# Side-chain replacements in a minibinder against a Sulfurovum protein

The target was an organic solvent tolerance-like N-terminal domain-containing protein from an unclassified Sulfurovum: MRYFTIILLLFTPILYGAKVEITSDKFYADDNSSQIFFVDNVKVTKEQDILFCDLLIVYFNDDQETKKYDASGNVRFEIFRQGSHYKGSAKSVEYIVQLTQYTFKGDAIIHDLTTKRDLFGEVIVLNSTTGKASVKSSLERPSKFIFEMEN

The starting design was a 79-residue helical minibinder: SLSPEEREKIFAKIALEAIRRGAKGPRQMVLEVQKSAGLFKSPRDPVQMASMLFNFGEEYRKMSPEERKEVTEELEKLV

The predicted pose of the binder on its target:
Amino acid sequence: MRYFTIILLLFTPILYGAKVEITSDKFYADDNSSQIFFVDNVKVTKEQDILFCDLLIVYFNDDQETKKYDASGNVRFEIFRQGSHYKGSAKSVEYIVQLTQYTFKGDAIIHDLTTKRDLFGEVIVLNSTTGKASVKSSLERPSKFIFEMEN
Amino acid sequence: SLSPEEREKIFAKIALEAIRRGAKGPRQMVLEVQKSAGLFKSPRDPVQMASMLFNFGEEYRKMSPEERKEVTEELEKLV
């Protein structure tokens, strides 16, 4: 039954929303480097989550598991996780699957639309399971936090 | 571009060939799409197929040997 569901998921519009869908102008796979490249006008979707970039690299470990996604070039995103709603941009975004960890680099901006908090920095780390975020700045550009003040 | 029936048939052919070559996960499934580039007339068709094979390969890796055998049999019905 599960394998019928998997086949059906690949060929029905309702079930595609539960899987990662990647569109781009080009792709290639490199057997030697264990990488897959999606190039130009890249759009990644999963459920309500969406990310746009110029280049997406998918990395695999020795066990053929997806290890990491690396998006770069004019990255823009909107992410929904565990009651959290994030929208933002960066020069690059890394997602480490086993850690459920996003790392946003390069003039990173994240608007947490649920808590109405904004994060700005050179590096922002976000755990998508816990919703925890941290900001790391360069020595020359201190991080800024914008919080909605409680009265 | 490909009709839904053509896409399903091409998907099954590529997945089966990858399985025959010993594919265990998404990387090898997507590599087989690239090796099968001659099946496509438009540059966007192989990208869509690569996305489909990526998702199938992710699920295939998680399957038991019994589940893999059953999925293979179902794919064979599509070609």

The site centred on target strands bearing the hydrophobic residues F27, I36, F38, V58 and F60, flanked by a polar loop (D63 to T66) and the N-terminal helix. Binder helices 2 and 3 covered the strands, while helices 1 and 4 met the target helix. All structures and binding effects described here were computed, not measured. Each round modified the best design so far, called the template, and was compared with it. Residues belong to the binder unless assigned to the target.

Round 1. R27P, in helix 2, was predicted to be beneficial. Arginine had formed a salt bridge with target D31 and touched S34 and F60. Proline gave up the bridge but lay against target S33, F60 and Q64, while the G25 backbone and Q28 gained hydrogen bonds to target Q64. Closer engagement of that loop may have outweighed the lost charge pair. This variant became the template.

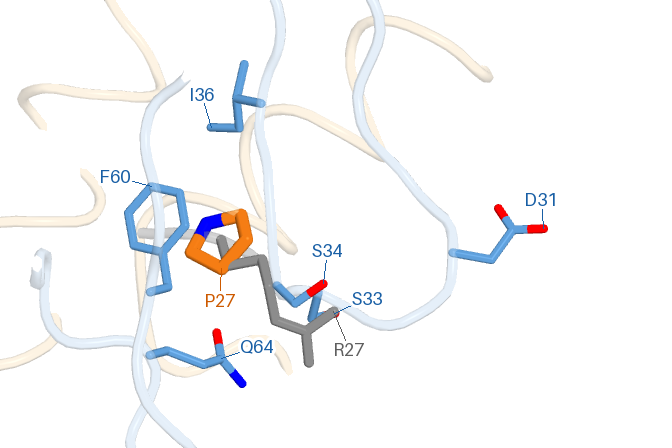
R27P near target D31, F60 and Q64, with the old side chain gray, the new one orange and target residues blue. Only one of the repeated predictions is pictured each time, with dashes for its possible hydrogen bonds; a bond that most other predictions lack is treated as absent in the text.

Round 2. P46W, S51V and V71L together underperformed in silico. In helix 3, tryptophan made fuller contact with target F27, and valine met target I22 and F38 but could not keep serine's hydrogen bond to the I22 backbone. L71, in helix 4, reached target I6. The added hydrophobic contact possibly failed to repay the lost bond.

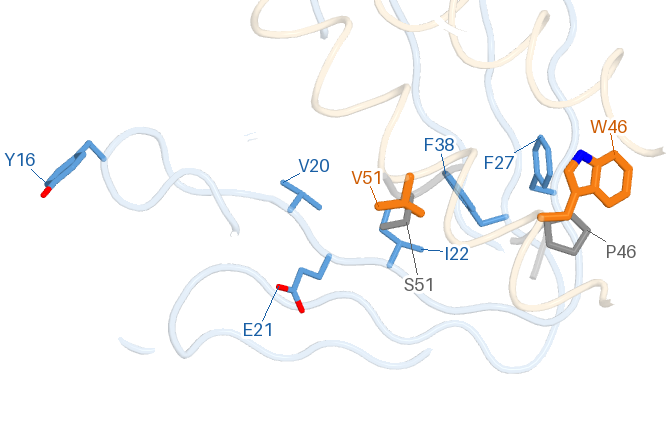
S51V and P46W with target I22, F27 and F38.

Round 3. For K24N, V30A and F56L, the predicted effect was strongly negative, and no reliable binding arrangement emerged. In the template, the K24 backbone had bonded to target Q64, V30 had rested against target F27 and I36, and F56 against target L10. Shrinking two hydrophobic side chains may have left the interface underfilled.

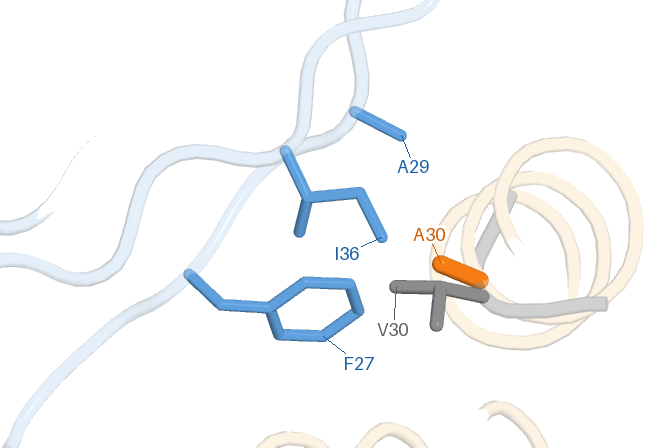
V30A beside target F27, A29 and I36.

Round 4. Q28N, in helix 2, was predicted to be neutral. The shorter amide still touched target Q64 but lost the hydrogen bond to it, suggesting that this bond was dispensable. The template was retained.

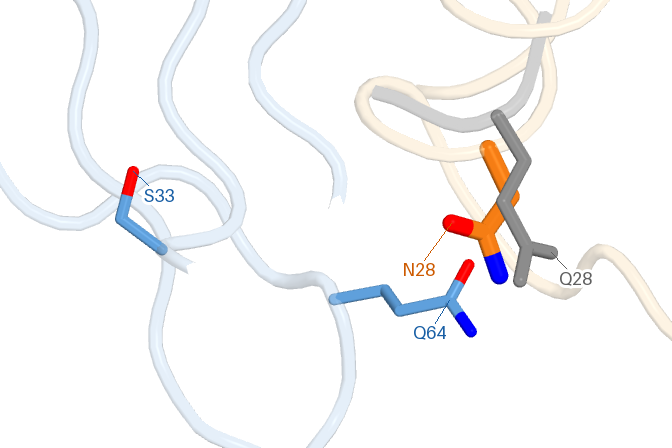
Q28N near target S33 and Q64.

Round 5. The combination of E8V, S51Y and E58N underperformed by a wide margin in silico. V8, in helix 1, lost glutamate's contact with target F11. In helix 3, the bulky Y51 lay against target A18 and E21 instead of bonding to the I22 backbone, and the shorter N58 lost the hydrogen bond to target T66. Removing both polar anchors was a plausible cause.

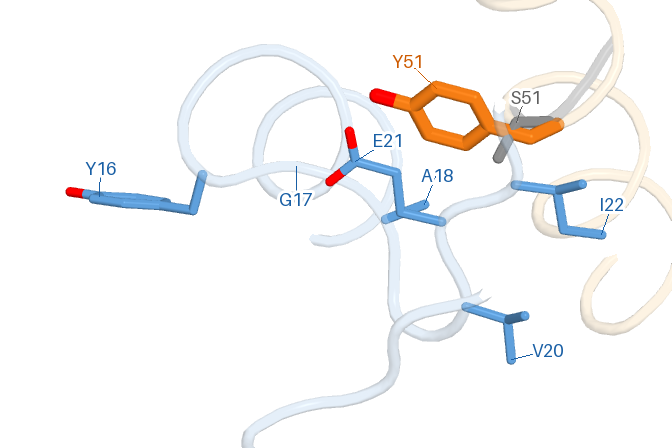
S51Y among target A18, E21 and I22.

Round 6. P27T, L31D and E74R were jointly predicted to be deleterious. Threonine hydrogen-bonded to target D31 and Q64, but G25 and Q28 lost their bonds to the latter. Aspartate at 31 kept little of leucine's contact with target A29 and brought negative charge near the acidic target D31, which may have been costly. R74, in helix 4, lost contact with target I7.

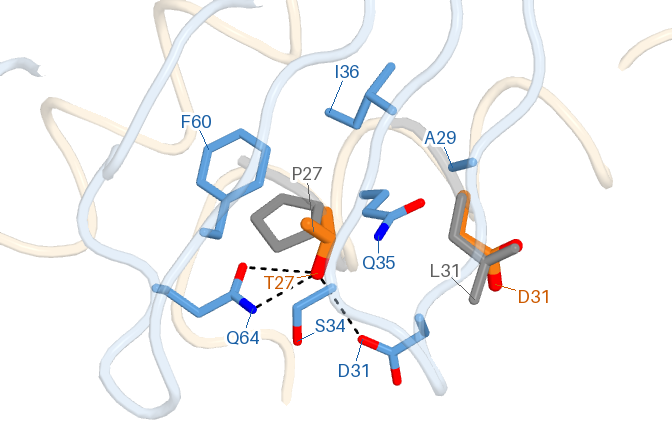
P27T and L31D with target A29, D31 and Q64.

Round 7. R61N, in helix 3, performed on a par with the template in silico. A salt bridge with target E65 gave way to a hydrogen bond with the target D63 backbone, so this loop appeared to accept either polar partner. The replacement was not kept.

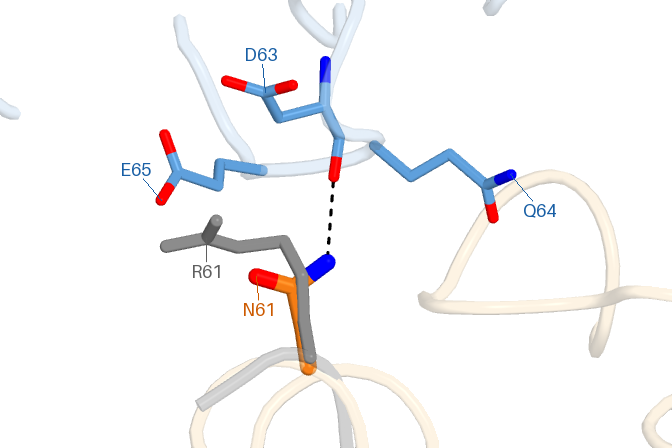
R61N beside target D63, Q64 and E65.

Round 8. P46S outperformed the template in silico and was carried forward. Both proline and serine only grazed target F27. Elsewhere, L31 regained contact with target D31 and P27 lost target S33, but the same shifts had accompanied neutral rounds, so the contacts did not explain the gain.

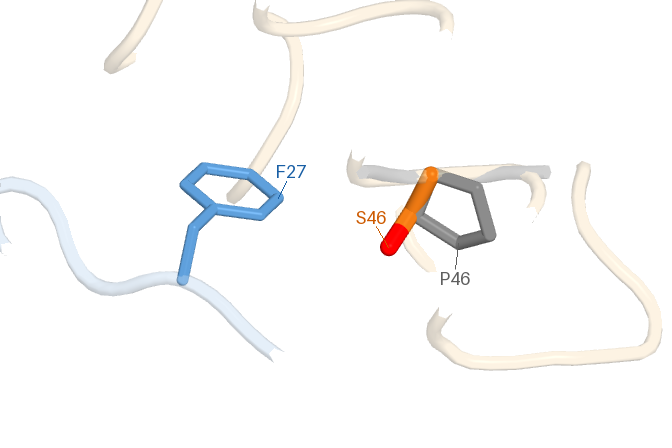
P46S next to target F27.

Round 9. The predicted effect of K24R, P27I and L31I was negligible, and the template stood. The loop residue 24 remained marginal to target Q64. Isoleucine at 27 kept proline's contacts with target S34, F60 and Q64 and added a backbone hydrogen bond to the last, while I31 retained target D31 but lost A29. These conservative exchanges largely preserved the local chemistry.

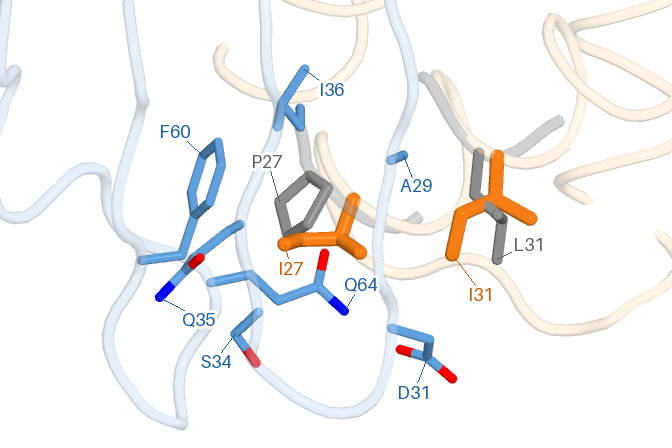
P27I and L31I with target A29, D31, F60 and Q64.

Round 10. V33T, F56V and L78W were predicted to be strongly deleterious, leaving the binder without a credible placement. V33, F56 and L78 had contacted target F27, L10 and F11, respectively. Added polarity at 33, lost bulk at 56 or crowding at 78 could each have disturbed this hydrophobic fit.

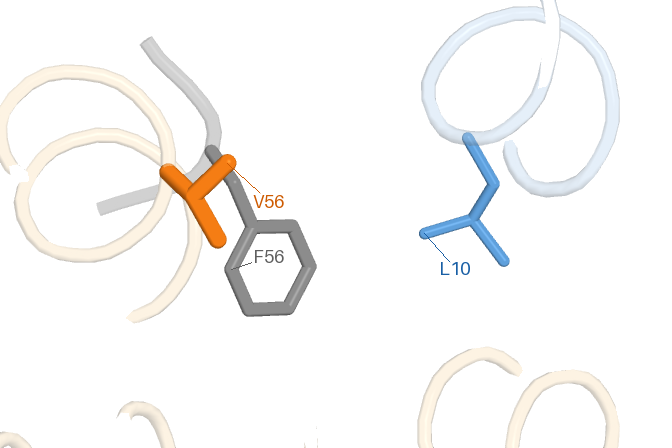
F56V near target L10, with the variant superimposed on the template's pose.

Round 11. Q28H, R44E and E70M together made no appreciable difference in silico and were not retained. Histidine preserved the hydrogen bond to target Q64. The charge reversal at 44, in helix 3, removed a salt bridge with target D25, while M70, in helix 4, gained contact with target Y3. These effects were either small or mutually offsetting.

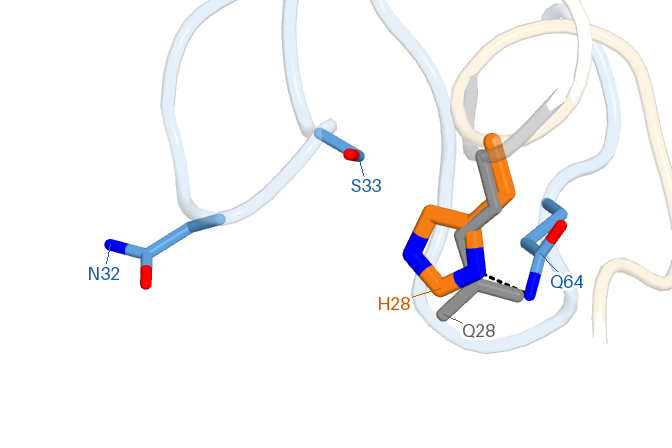
Q28H near target N32, S33 and Q64.

Round 12. V71A was predicted to be neutral and was not adopted. Valine had touched target I6, whereas alanine only brushed target L10, implying that this helix 4 contact contributed little.

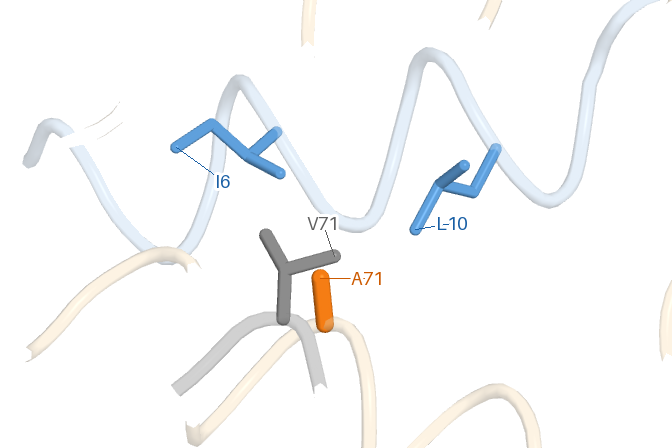
V71A with target I6 and L10.

Round 13. With Q48S, in helix 3, the predicted effect was negligible. Neither side chain engaged the target consistently, and the template remained.

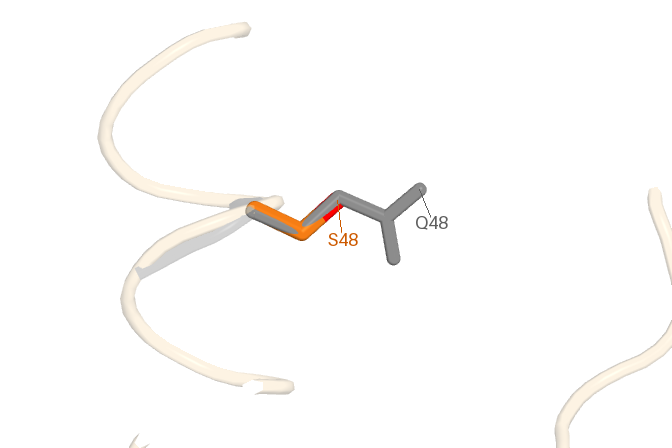
Q48S, with no target residue close enough to be drawn.

Round 14. P26Y, M52F and V71F greatly underperformed in silico, yielding no dependable model of the complex. P26, in helix 2, had sat against target F60 and V71 against target I6, while M52, in helix 3, had lacked a stable target partner. Three new aromatic rings may have exceeded the available space.

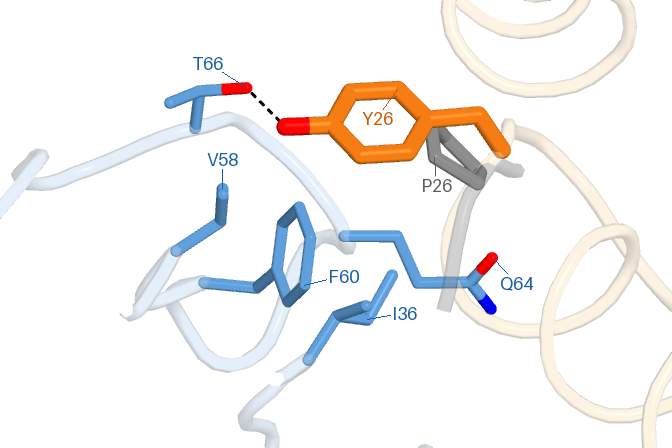
P26Y among target I36, V58, F60 and Q64.

Round 15. For P27H, M52E and E70K, the predicted effect was positive, and all three entered the template. Histidine kept proline's contacts with target S34, F60 and Q64, extended to D31 and I36, and hydrogen-bonded to the backbones of target D30 and Q35. Its own backbone bonded to target Q64. E52 gained contact with target F4, and K70 lost glutamate's faint contact with target R2. A ring able both to pack and to hydrogen-bond plausibly suited this mixed surface, although its contribution was not isolated.

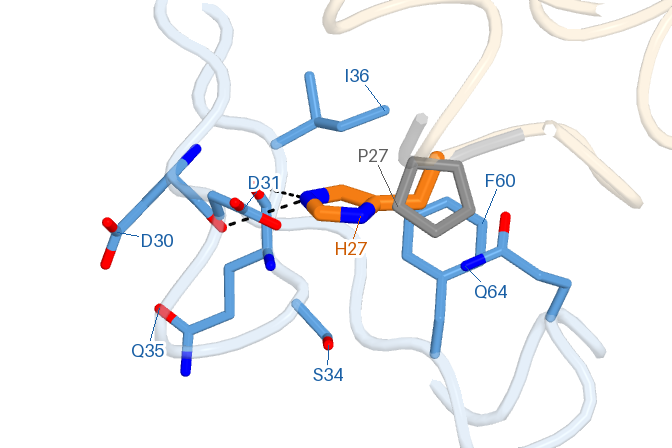
P27H with target D30, Q35, I36, F60 and Q64.

Round 16. P4F, R44I and V47M had a strongly negative predicted effect. F4, in helix 1, lost proline's contact with target Y3, and I44 could not form the salt bridge with target D25. M47, in helix 3, kept most of valine's partners but lost target K26, while V33 lost target F27. Since the bridge had disappeared without a net penalty in round 11, a poorer fit around target F27 was a plausible contributor.

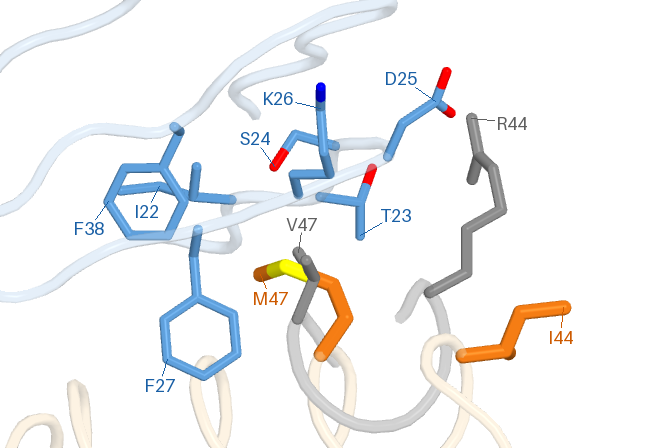
V47M and R44I with target D25, K26, F27 and F38.

Round 17. V71A, applied to the updated template, was predicted to be neutral and was not kept. Alanine lost valine's contact with target F11, which F56 picked up, perhaps in compensation.

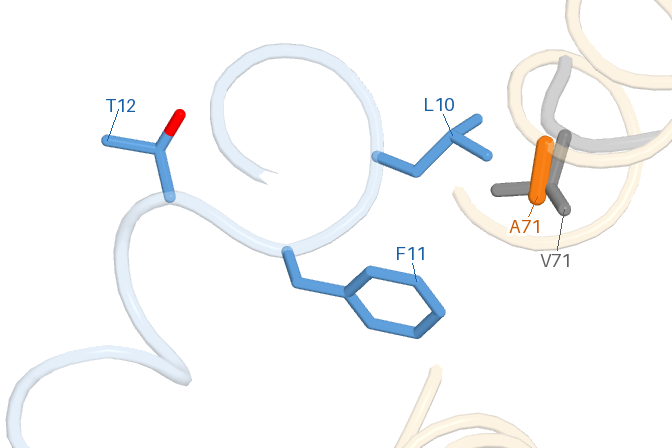
V71A near target L10, F11 and T12.

The best design came from round 15 and carried R27H, P46S, M52E and E70K. It far outperformed the starting design in silico, with a confidently modelled interface: SLSPEEREKIFAKIALEAIRRGAKGPHQMVLEVQKSAGLFKSPRDSVQMASELFNFGEEYRKMSPEERKKVTEELEKLV

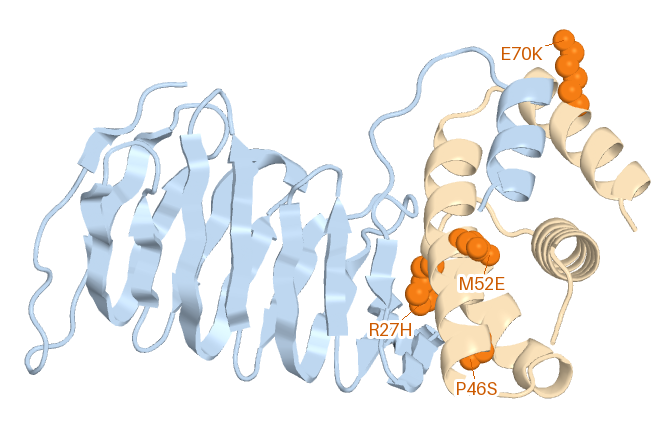
The final complex, with the target pale blue, the binder pale orange and side chains that differ from the start as orange spheres.

The predictions favored a hydrophobic centre, with compact V30, V33, V47 and A50 around target F27, and P26 and F54 against target F60. Around it lay hydrogen bonds from Q34, S51 and N55 to the target backbone and from E58 to target T66. Position 27 did best as histidine, in combination with E52 and K70, and serine was preferred to proline at 46. Positions 28, 48, 61 and 71 tolerated smaller side chains, and no salt bridge that was removed appeared essential.

The predictions disfavored designs that shrank V30 or F56, made positions 31 or 33 polar, lengthened V47, replaced S51 with larger side chains, or added several aromatic rings at once. Each of these changes was tested only alongside others, so the cautions apply most firmly to the combinations.